Biochemist: The target is USA300HOU_0973, a putative phosphoesterase from Staphylococcus aureus.

Target sequence: MILGLALIPSKSFQEAVDSYRKRYDKQYSRIKPHVTIKAPFEIKDGDLDSVIEQVRARINGIPAVEVHATKASSFKPTNNVIYFKVAKTDDLEELFNRFNGEDFYGEAEHVFVPHFTIAQGLSSQEFEDIFGQVALAGVDHKEIIDELTLLRFDDDEDKWKVIETFKLA

Starting minibinder, 69 residues: MTDEEMMQFARDFAKYIDDDPYKADYKKMFQILVDAYDSGAGKGSEAFRKLLEKNVEAHQKAAEYGAMQ

A model of the two together, with the target as the first chain:
Amino acid sequence: MILGLALIPSKSFQEAVDSYRKRYDKQYSRIKPHVTIKAPFEIKDGDLDSVIEQVRARINGIPAVEVHATKASSFKPTNNVIYFKVAKTDDLEELFNRFNGEDFYGEAEHVFVPHFTIAQGLSSQEFEDIFGQVALAGVDHKEIIDELTLLRFDDDEDKWKVIETFKLA
Amino acid sequence: MTDEEMMQFARDFAKYIDDDPYKADYKKMFQILVDAYDSGAGKGSEAFRKLLEKNVEAHQKAAEYGAMQ
């Protein structure tokens, strides 16, 4: 099975982000607005309970985290992706590091850039048509997220499903 | 990569990459390379081409991030 770990924002912010994602992200219905903490990783089906206990142990002592979306940005030139940048605080970075070492289904291959995806799968022309408008509208949203969410990819429904939540301190 | 492709990468990096502390210096560096190229100072220079290529290759994966899709 395929799993991932994310922070899920408030319903009101999900709606605000989805006002963009519905128009600009063909895959918006596969997962709610989120900040990825651990990118997708594969496990044997029989190992799920062990993974849940590992997640529970690894979050011990991590406080609820501030998520502050501060501006629109992009991963261009590598990817024609528009995102809302999340400020990288010490607590958010610690949460990321707890799940991206070699001892938890592989190290992160990239620098941690916490974000909400707004648009993906864009041509270069679509990107240039959209980015200026999104950047001008901007974002300034701050909330405390007190749960880490474990999701499983459901191949039959083509969707990520919440299977467990873990309270941050 | 062709010279045109490398220059397009450099322009896009200088214009669109986020300016957080991790990437701010690389963004400025790519802007310097773009300005040198547009002025003609680096054109036809093997040293410039090698510098451009090295920096493009080092940063092609800089914006690759894990995501649930």
């Amino acid at each position: 099975m395929i799993l991932g770990l994310a922070l899920i924002p408030s319903k009101s912010f999900q709606e605000a982000v989805d006002s963009y994602r519905k128009r600009y992200d063909k895959q918006y219905s596969r997962i709610k607005p989120h900040v990825t903490i651990k990118a997708p990783f594969e496990i044997k089906d029989g190992d799920l309970d062990s993974v849940i206990e590992q997640v529970r142990a690894r979050i011990n002592g991590i406080p609820a985290v501030e998520v502050h979306a501060t501006k629109a940005s992009s991963f261009k030139p590598t990817n024609n992706v528009i995102y809302f940048k999340v400020a990288k605080t010490d607590d958010l970075e610690e949460l990321f590091n707890r799940f991206n070492g070699e001892d938890f289904y592989g190290e992160a291959e990239h620098v941690f850039v916490p974000h909400f995806t707004i648009a993906q799968g864009l041509s270069s022309q679509e990107f240039e048509d959209i980015f200026g408008q999104v950047a001008l509208a901007g974002v300034d949203h701050k909330e405390i997220i007190d749960e880490l969410t474990l999701l499983r990819f459901d191949d039959d429904e083509d969707k990520w499903k919440v299977i467990e939540t873990f309270k941050l301190a | 990569m062709t010279d045109e492709e490398m220059m397009q990468f450099a322009r896009d990096f200088a214009k669109y990459i986020d300016d957080d502390p991790y990437k701010a210096d690389y963004k400025k560096m790519f802007q310097i390379l773009v300005d040198a190229y547009d002025s003609g100072a680096g054109k036809g220079s093997e040293a410039f081409r090698k510098l451009l290529e090295k920096n493009v290759e080092a940063h092609q994966k800089a914006a690759e991030y894990g995501a649930m899709q």

Where is the site?

Structural biologist: It spans several strands, neighbouring loops and some helical surface. Every structure and binding effect here is computed, not measured.

Biochemist: The start has no reliable pose to read contacts from. Can I order I17A+A67M without losing binding?

Structural biologist: Yes, predicted binding improves, making this the running best. A17 grazes target K76, and M67 grazes target H115 and Q120. Such light contacts don't explain the gain.

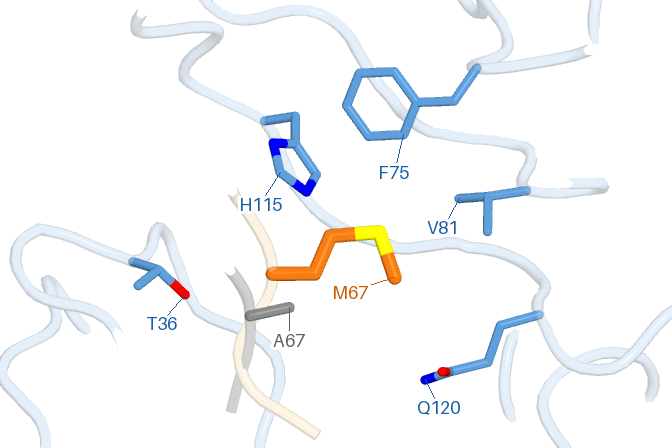
A67M near target F75, H115 and Q120, with the old side chain gray, the new one orange and target residues blue. Here and below, any dashes link polar atoms that lie close in one sampled model; the text counts only contacts that most of the models share.

Biochemist: D18 forms salt bridges with target K71 and K85 and a hydrogen bond with S73. Does D18W improve affinity?

Structural biologist: No, predicted affinity drops, and the pose becomes uncertain. The lysines probably favor a carboxylate over a bulky neutral ring. D18 stays.

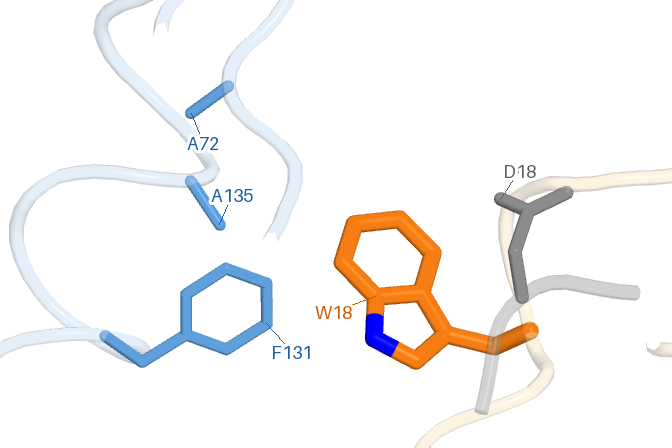
D18W with target A72, F131 and A135, the old binder laid onto the new pose.

Biochemist: F13 rests on target P77, while K23 grazes target S74 and F75, and G66 target H115. Is F13G+K23F+G66A worse than the running best?

Structural biologist: No, it's predicted to be better, and all three carry forward. The pose shifts: G13 only brushes target P77, while F23 and A66 both meet target F75 and V113. Covering that hydrophobic patch plausibly helps, though no substitution is isolated.

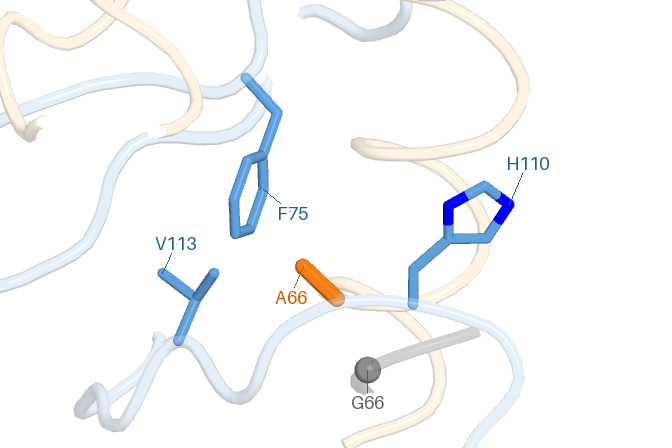
G66A with target F75, H110 and V113.

Biochemist: Y65 lies against target F96, A108, E109 and H110. What does Y65R do to binding?

Structural biologist: Predicted binding is about unchanged, so it isn't kept. R65 forms a salt bridge with target E109, perhaps offsetting the lost ring contacts.

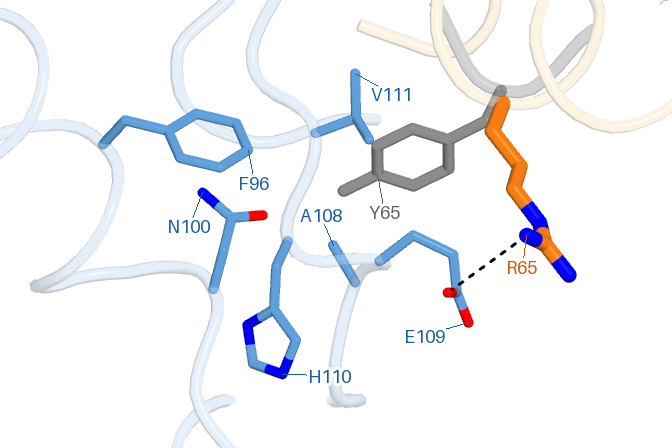
Y65R with target F96, A108, E109 and H110.

Biochemist: M68 skims target T36, A39 and P40. Can I safely order M68F?

Structural biologist: No, binding is expected to drop, so M68 stays. F68 reaches target L5, I31 and W160, among others, but the pose shifts and binder F23 leaves target F75. Accommodating the ring may cost better contacts elsewhere.

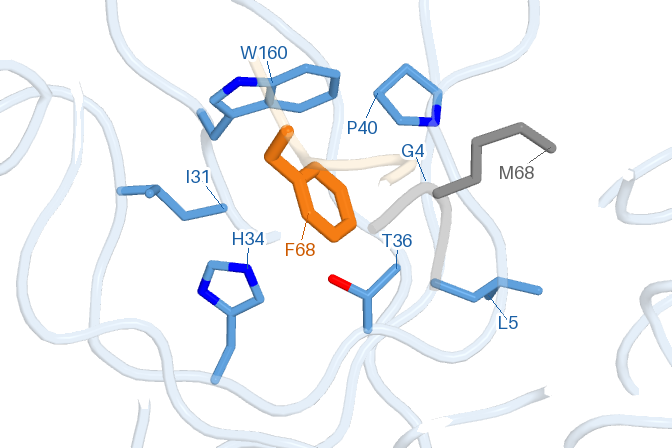
M68F with target L5, I31, H34 and W160, the old binder laid onto the new pose.

Biochemist: Back to Y65, against target F96 and A108 through H110. Does Y65Q improve affinity?

Structural biologist: Yes, predicted affinity improves, and this becomes the running best. Q65 keeps contact with target E109, while binder D12, F23 and H59 gain packing on target P77, V111 and T78, respectively. A side chain smaller than tyrosine or arginine may let the binder settle better.

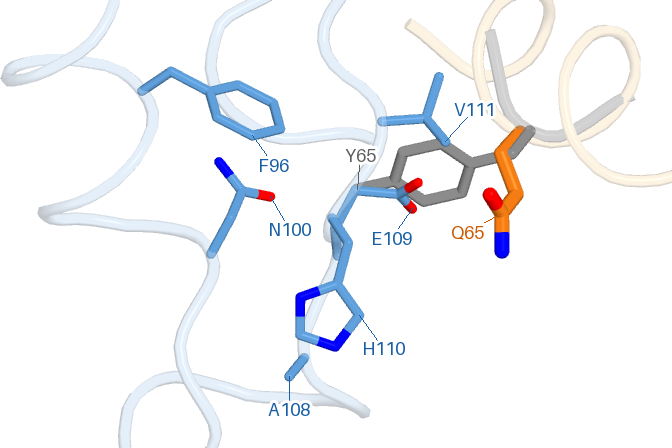
Y65Q with target F96, E109, H110 and V111.

Biochemist: Y22, in a loop, hardly reaches target K88. Is Y22P worse than the running best?

Structural biologist: No, it's computed to be better, and it's kept. P22 sits against target V111, although some recently gained packing is lost. Proline may also stiffen the loop leading into helix 2.

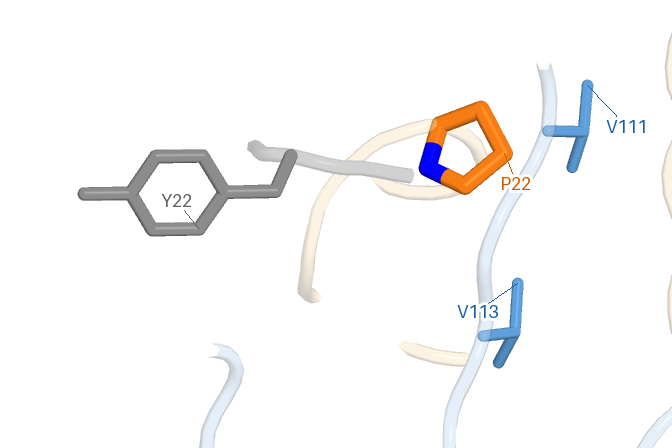
Y22P with target V111 and V113, the old binder laid onto the new pose.

Biochemist: D12 touches target K76 and P77; D18 bonds with target S73, Y83 and K85. What consequence does D12W+D18V have?

Structural biologist: Predicted binding becomes far weaker, so neither is kept. W12 adds a hydrogen bond to target E128, but V18 merely touches target S73, and binder D19 loses its salt bridges. Disrupting that polar network is the likely cost, consistent with D18W, though W12 may contribute.

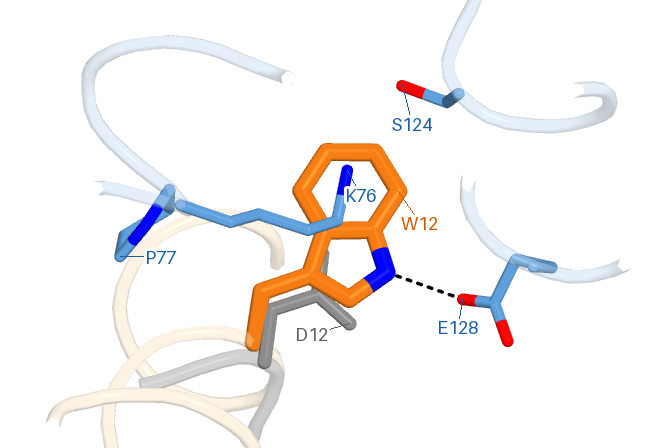
D12W with target K76, P77, S124 and E128.

Biochemist: Q60 contacts target T78 through packing and a backbone hydrogen bond. Can I order Q60E without losing binding?

Structural biologist: Yes, predicted binding holds steady, though Q60 stays. E60 keeps both contacts, presumably because a backbone bond depends little on the side chain.

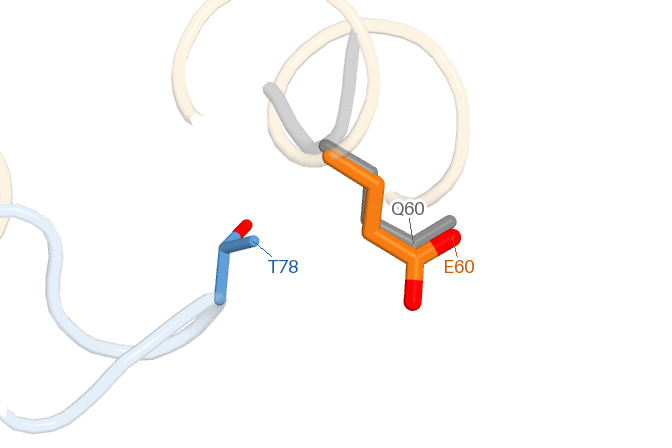
Q60E with target T78.

Biochemist: M7 has no lasting target contact, D19 pairs with target K71 and K85, and Q60 holds target T78. Does M7I+D19P+Q60T improve affinity?

Structural biologist: No, modelled affinity is steady, and the running best stands. I7 stays off the interface, and T60 still holds target T78. P19 loses the salt bridges, but binder D20 gains one to target K71, possibly compensating.

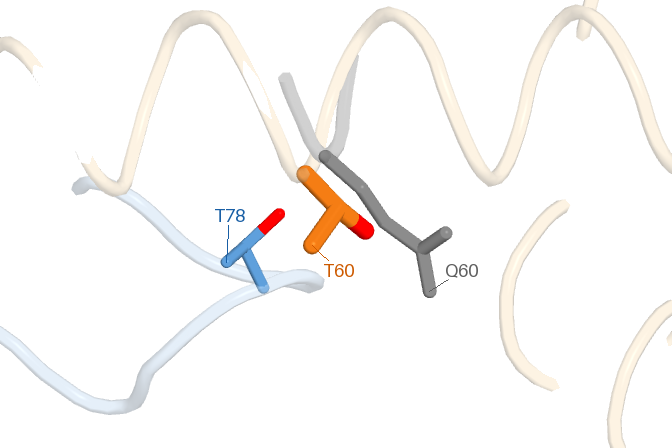
Q60T with target T78.

Biochemist: G13 brushes target P77; H59 rests on that proline and hydrogen-bonds to target T78. Is G13L+H59L worse than the running best?

Structural biologist: Yes, it's predicted to be far worse and is dropped. L13 meets target P77, L59 loses the hydrogen bond, and the pose shifts, with binder D19 losing its salt bridges. Either added bulk or the missing bond could be responsible.

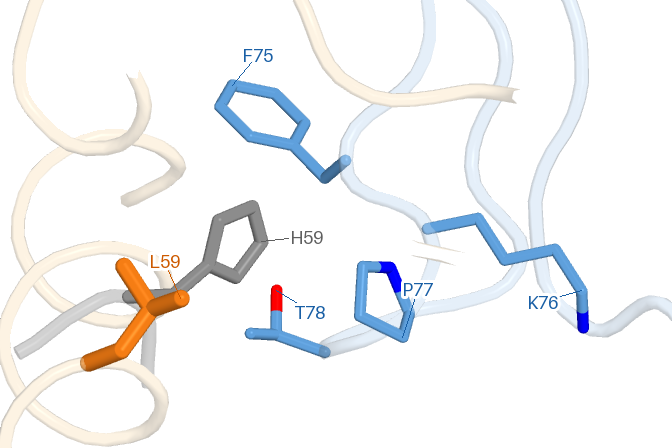
H59L with target F75, K76, P77 and T78.

Biochemist: F9 covers target P77 and T78, and G13 skims the same proline. How does F9N+G13I affect binding?

Structural biologist: Computed binding becomes far weaker, so both are left out. N9 and I13 touch target P77, but N9 misses target T78, and binder D18 loses bonds to target S73 and K85. Crowding at position 13 would fit again, though losing the aromatic ring may matter too.

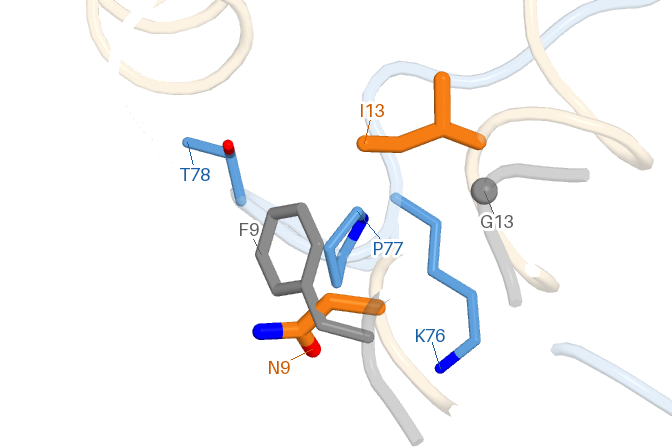
F9N+G13I with target K76, P77 and T78.

Biochemist: F48 makes no consistent target contact, H59 holds target P77 and T78, and M67 lies on target F75 and N79. Can I safely order F48H+H59Y+M67Q?

Structural biologist: No, predicted binding drops, and the running best stands. Y59 hydrogen-bonds to the backbone of target K76 instead of to T78, and Q67 adds a bond to target N79. The changed bonding at 59 could hurt, or H48 could unsettle the binder's fold.

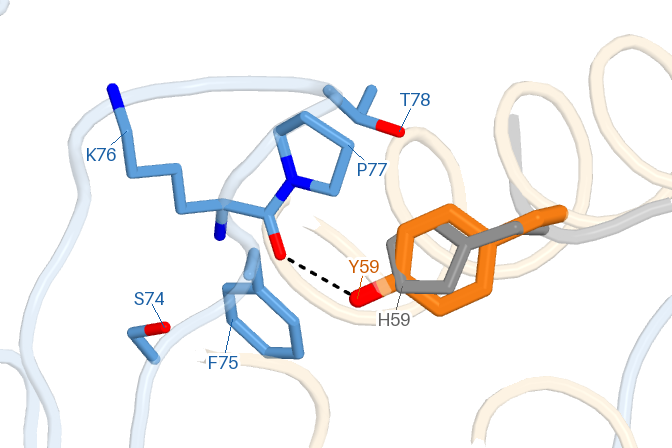
H59Y with target K76, P77 and T78.

Biochemist: Q60 holds target T78, and M68 skims target T36, A39 and P40. Q69 touches target F112 and hydrogen-bonds to target T36 and the V111 and V113 backbone. Does Q60S+M68F+Q69H improve affinity?

Structural biologist: No, predicted affinity drops, so none is kept. S60 still bonds to target T78, F68 only grazes target A39, and H69 bonds to that alanine backbone to backbone. Losing glutamine's hydrogen bonds may hurt, but M68F is also unfavorable alone.

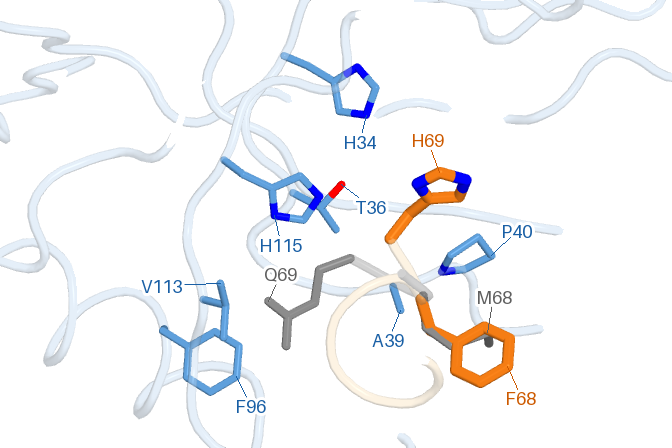
M68F+Q69H with target T36, A39, P40 and V113.

Biochemist: M67 lies on target F75 and N79. Is M67Q alone worse than the running best?

Structural biologist: No, they're predicted to be comparable, and M67 stays. Q67, similar in length, keeps both contacts and hydrogen-bonds to target N79. That points toward F48H or H59Y in the earlier loss.

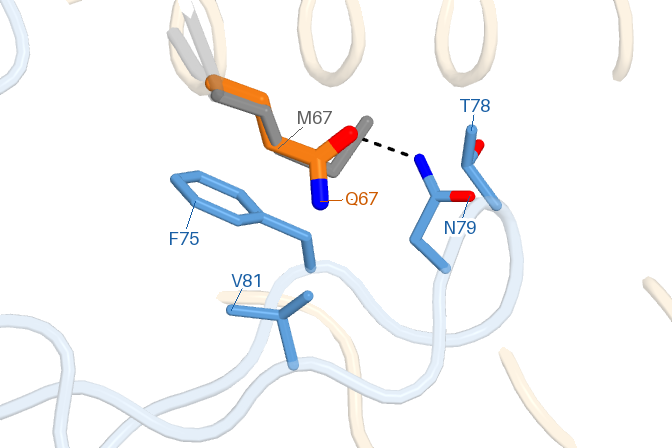
M67Q with target F75, T78, N79 and V81.

Biochemist: Y16 nestles against target K76, F127 and F131, its backbone bonding to target S74, while M67 meets target F75 and N79. What follows from Y16F+M67L?

Structural biologist: Predicted binding becomes weaker, so neither carries forward. F16 trades target F131 for E128, L67 adds target V81, and binder D19 and D20 lose salt bridges to target K85. The missing hydroxyl or the branched leucine might disturb the fit.

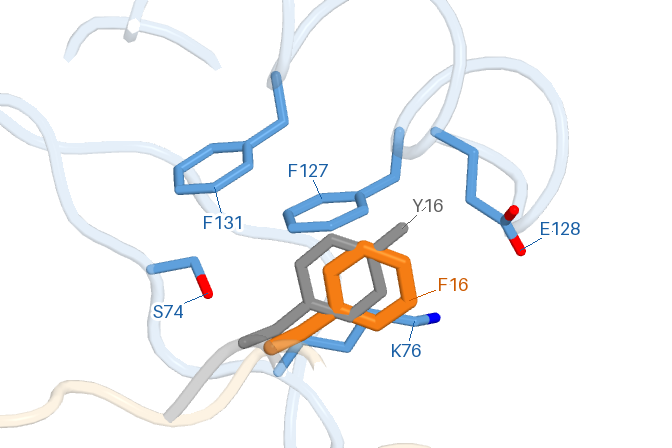
Y16F with target S74, K76, F127, E128 and F131.

Biochemist: Q60 holds target T78, and M68 lightly touches target T36, A39 and P40. Can I order Q60L+M68L without losing binding?

Structural biologist: No, binding is expected to drop, and the variant is set aside. L60 keeps its contacts and L68 presses on target A39, but binder D18 and D19 lose bonds to target Y83 and K85, respectively. Since position 60 tolerates other substitutions, M68L is the likelier cause.

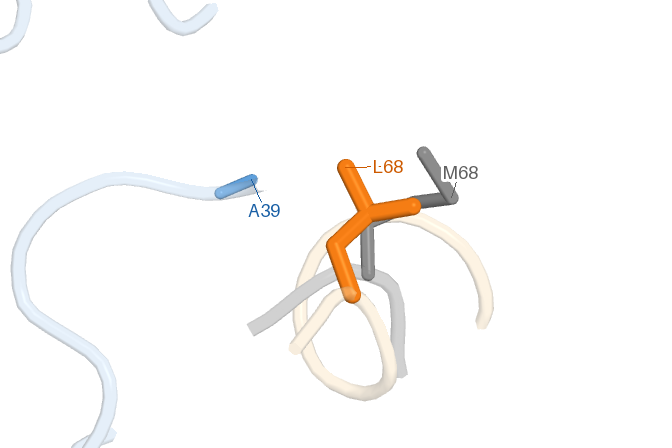
M68L with target A39.

Biochemist: Which variant is best overall?

Structural biologist: The one carrying F13G+I17A+Y22P+K23F+Y65Q+G66A+A67M. Its predicted binding is far better than the start's, and its interface is confidently modelled.

Final sequence: MTDEEMMQFARDGAKYADDDPPFADYKKMFQILVDAYDSGAGKGSEAFRKLLEKNVEAHQKAAEQAMMQ

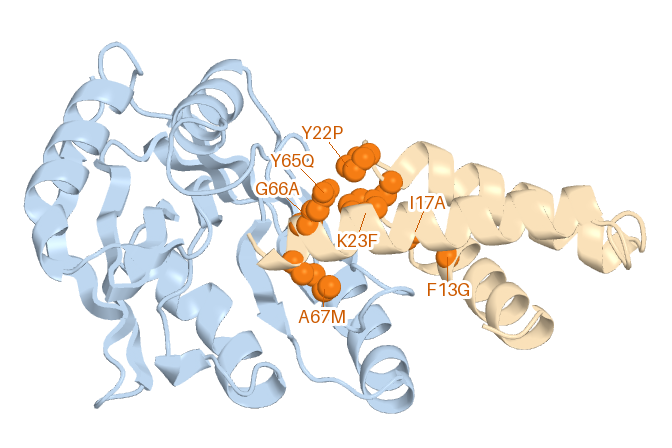
The final complex, with the target pale blue, the binder pale orange and side chains that differ from the start as orange spheres.

Biochemist: What does this target want from a binder?

Structural biologist: The predictions favor an acidic loop at binder positions 18 to 20, especially D18, facing target K71, S73, Y83 and K85. They favor hydrophobic cover for target F75, V111 and V113, supplied by P22, F23 and A66. Binder F9 and H59 hold target P77 and T78, with tiny G13 alongside. Y16 offers aromatic packing and Q69 hydrogen bonds, though many of these preferences rest on combined substitutions.

On the binder, glutamine suits position 65, position 67 accepts methionine or glutamine, and 60 is fairly permissive. The predictions argue against hydrophobic replacements for D18, bulk at 13, and phenylalanine or leucine at 68, where extra local packing can come with lost contacts elsewhere.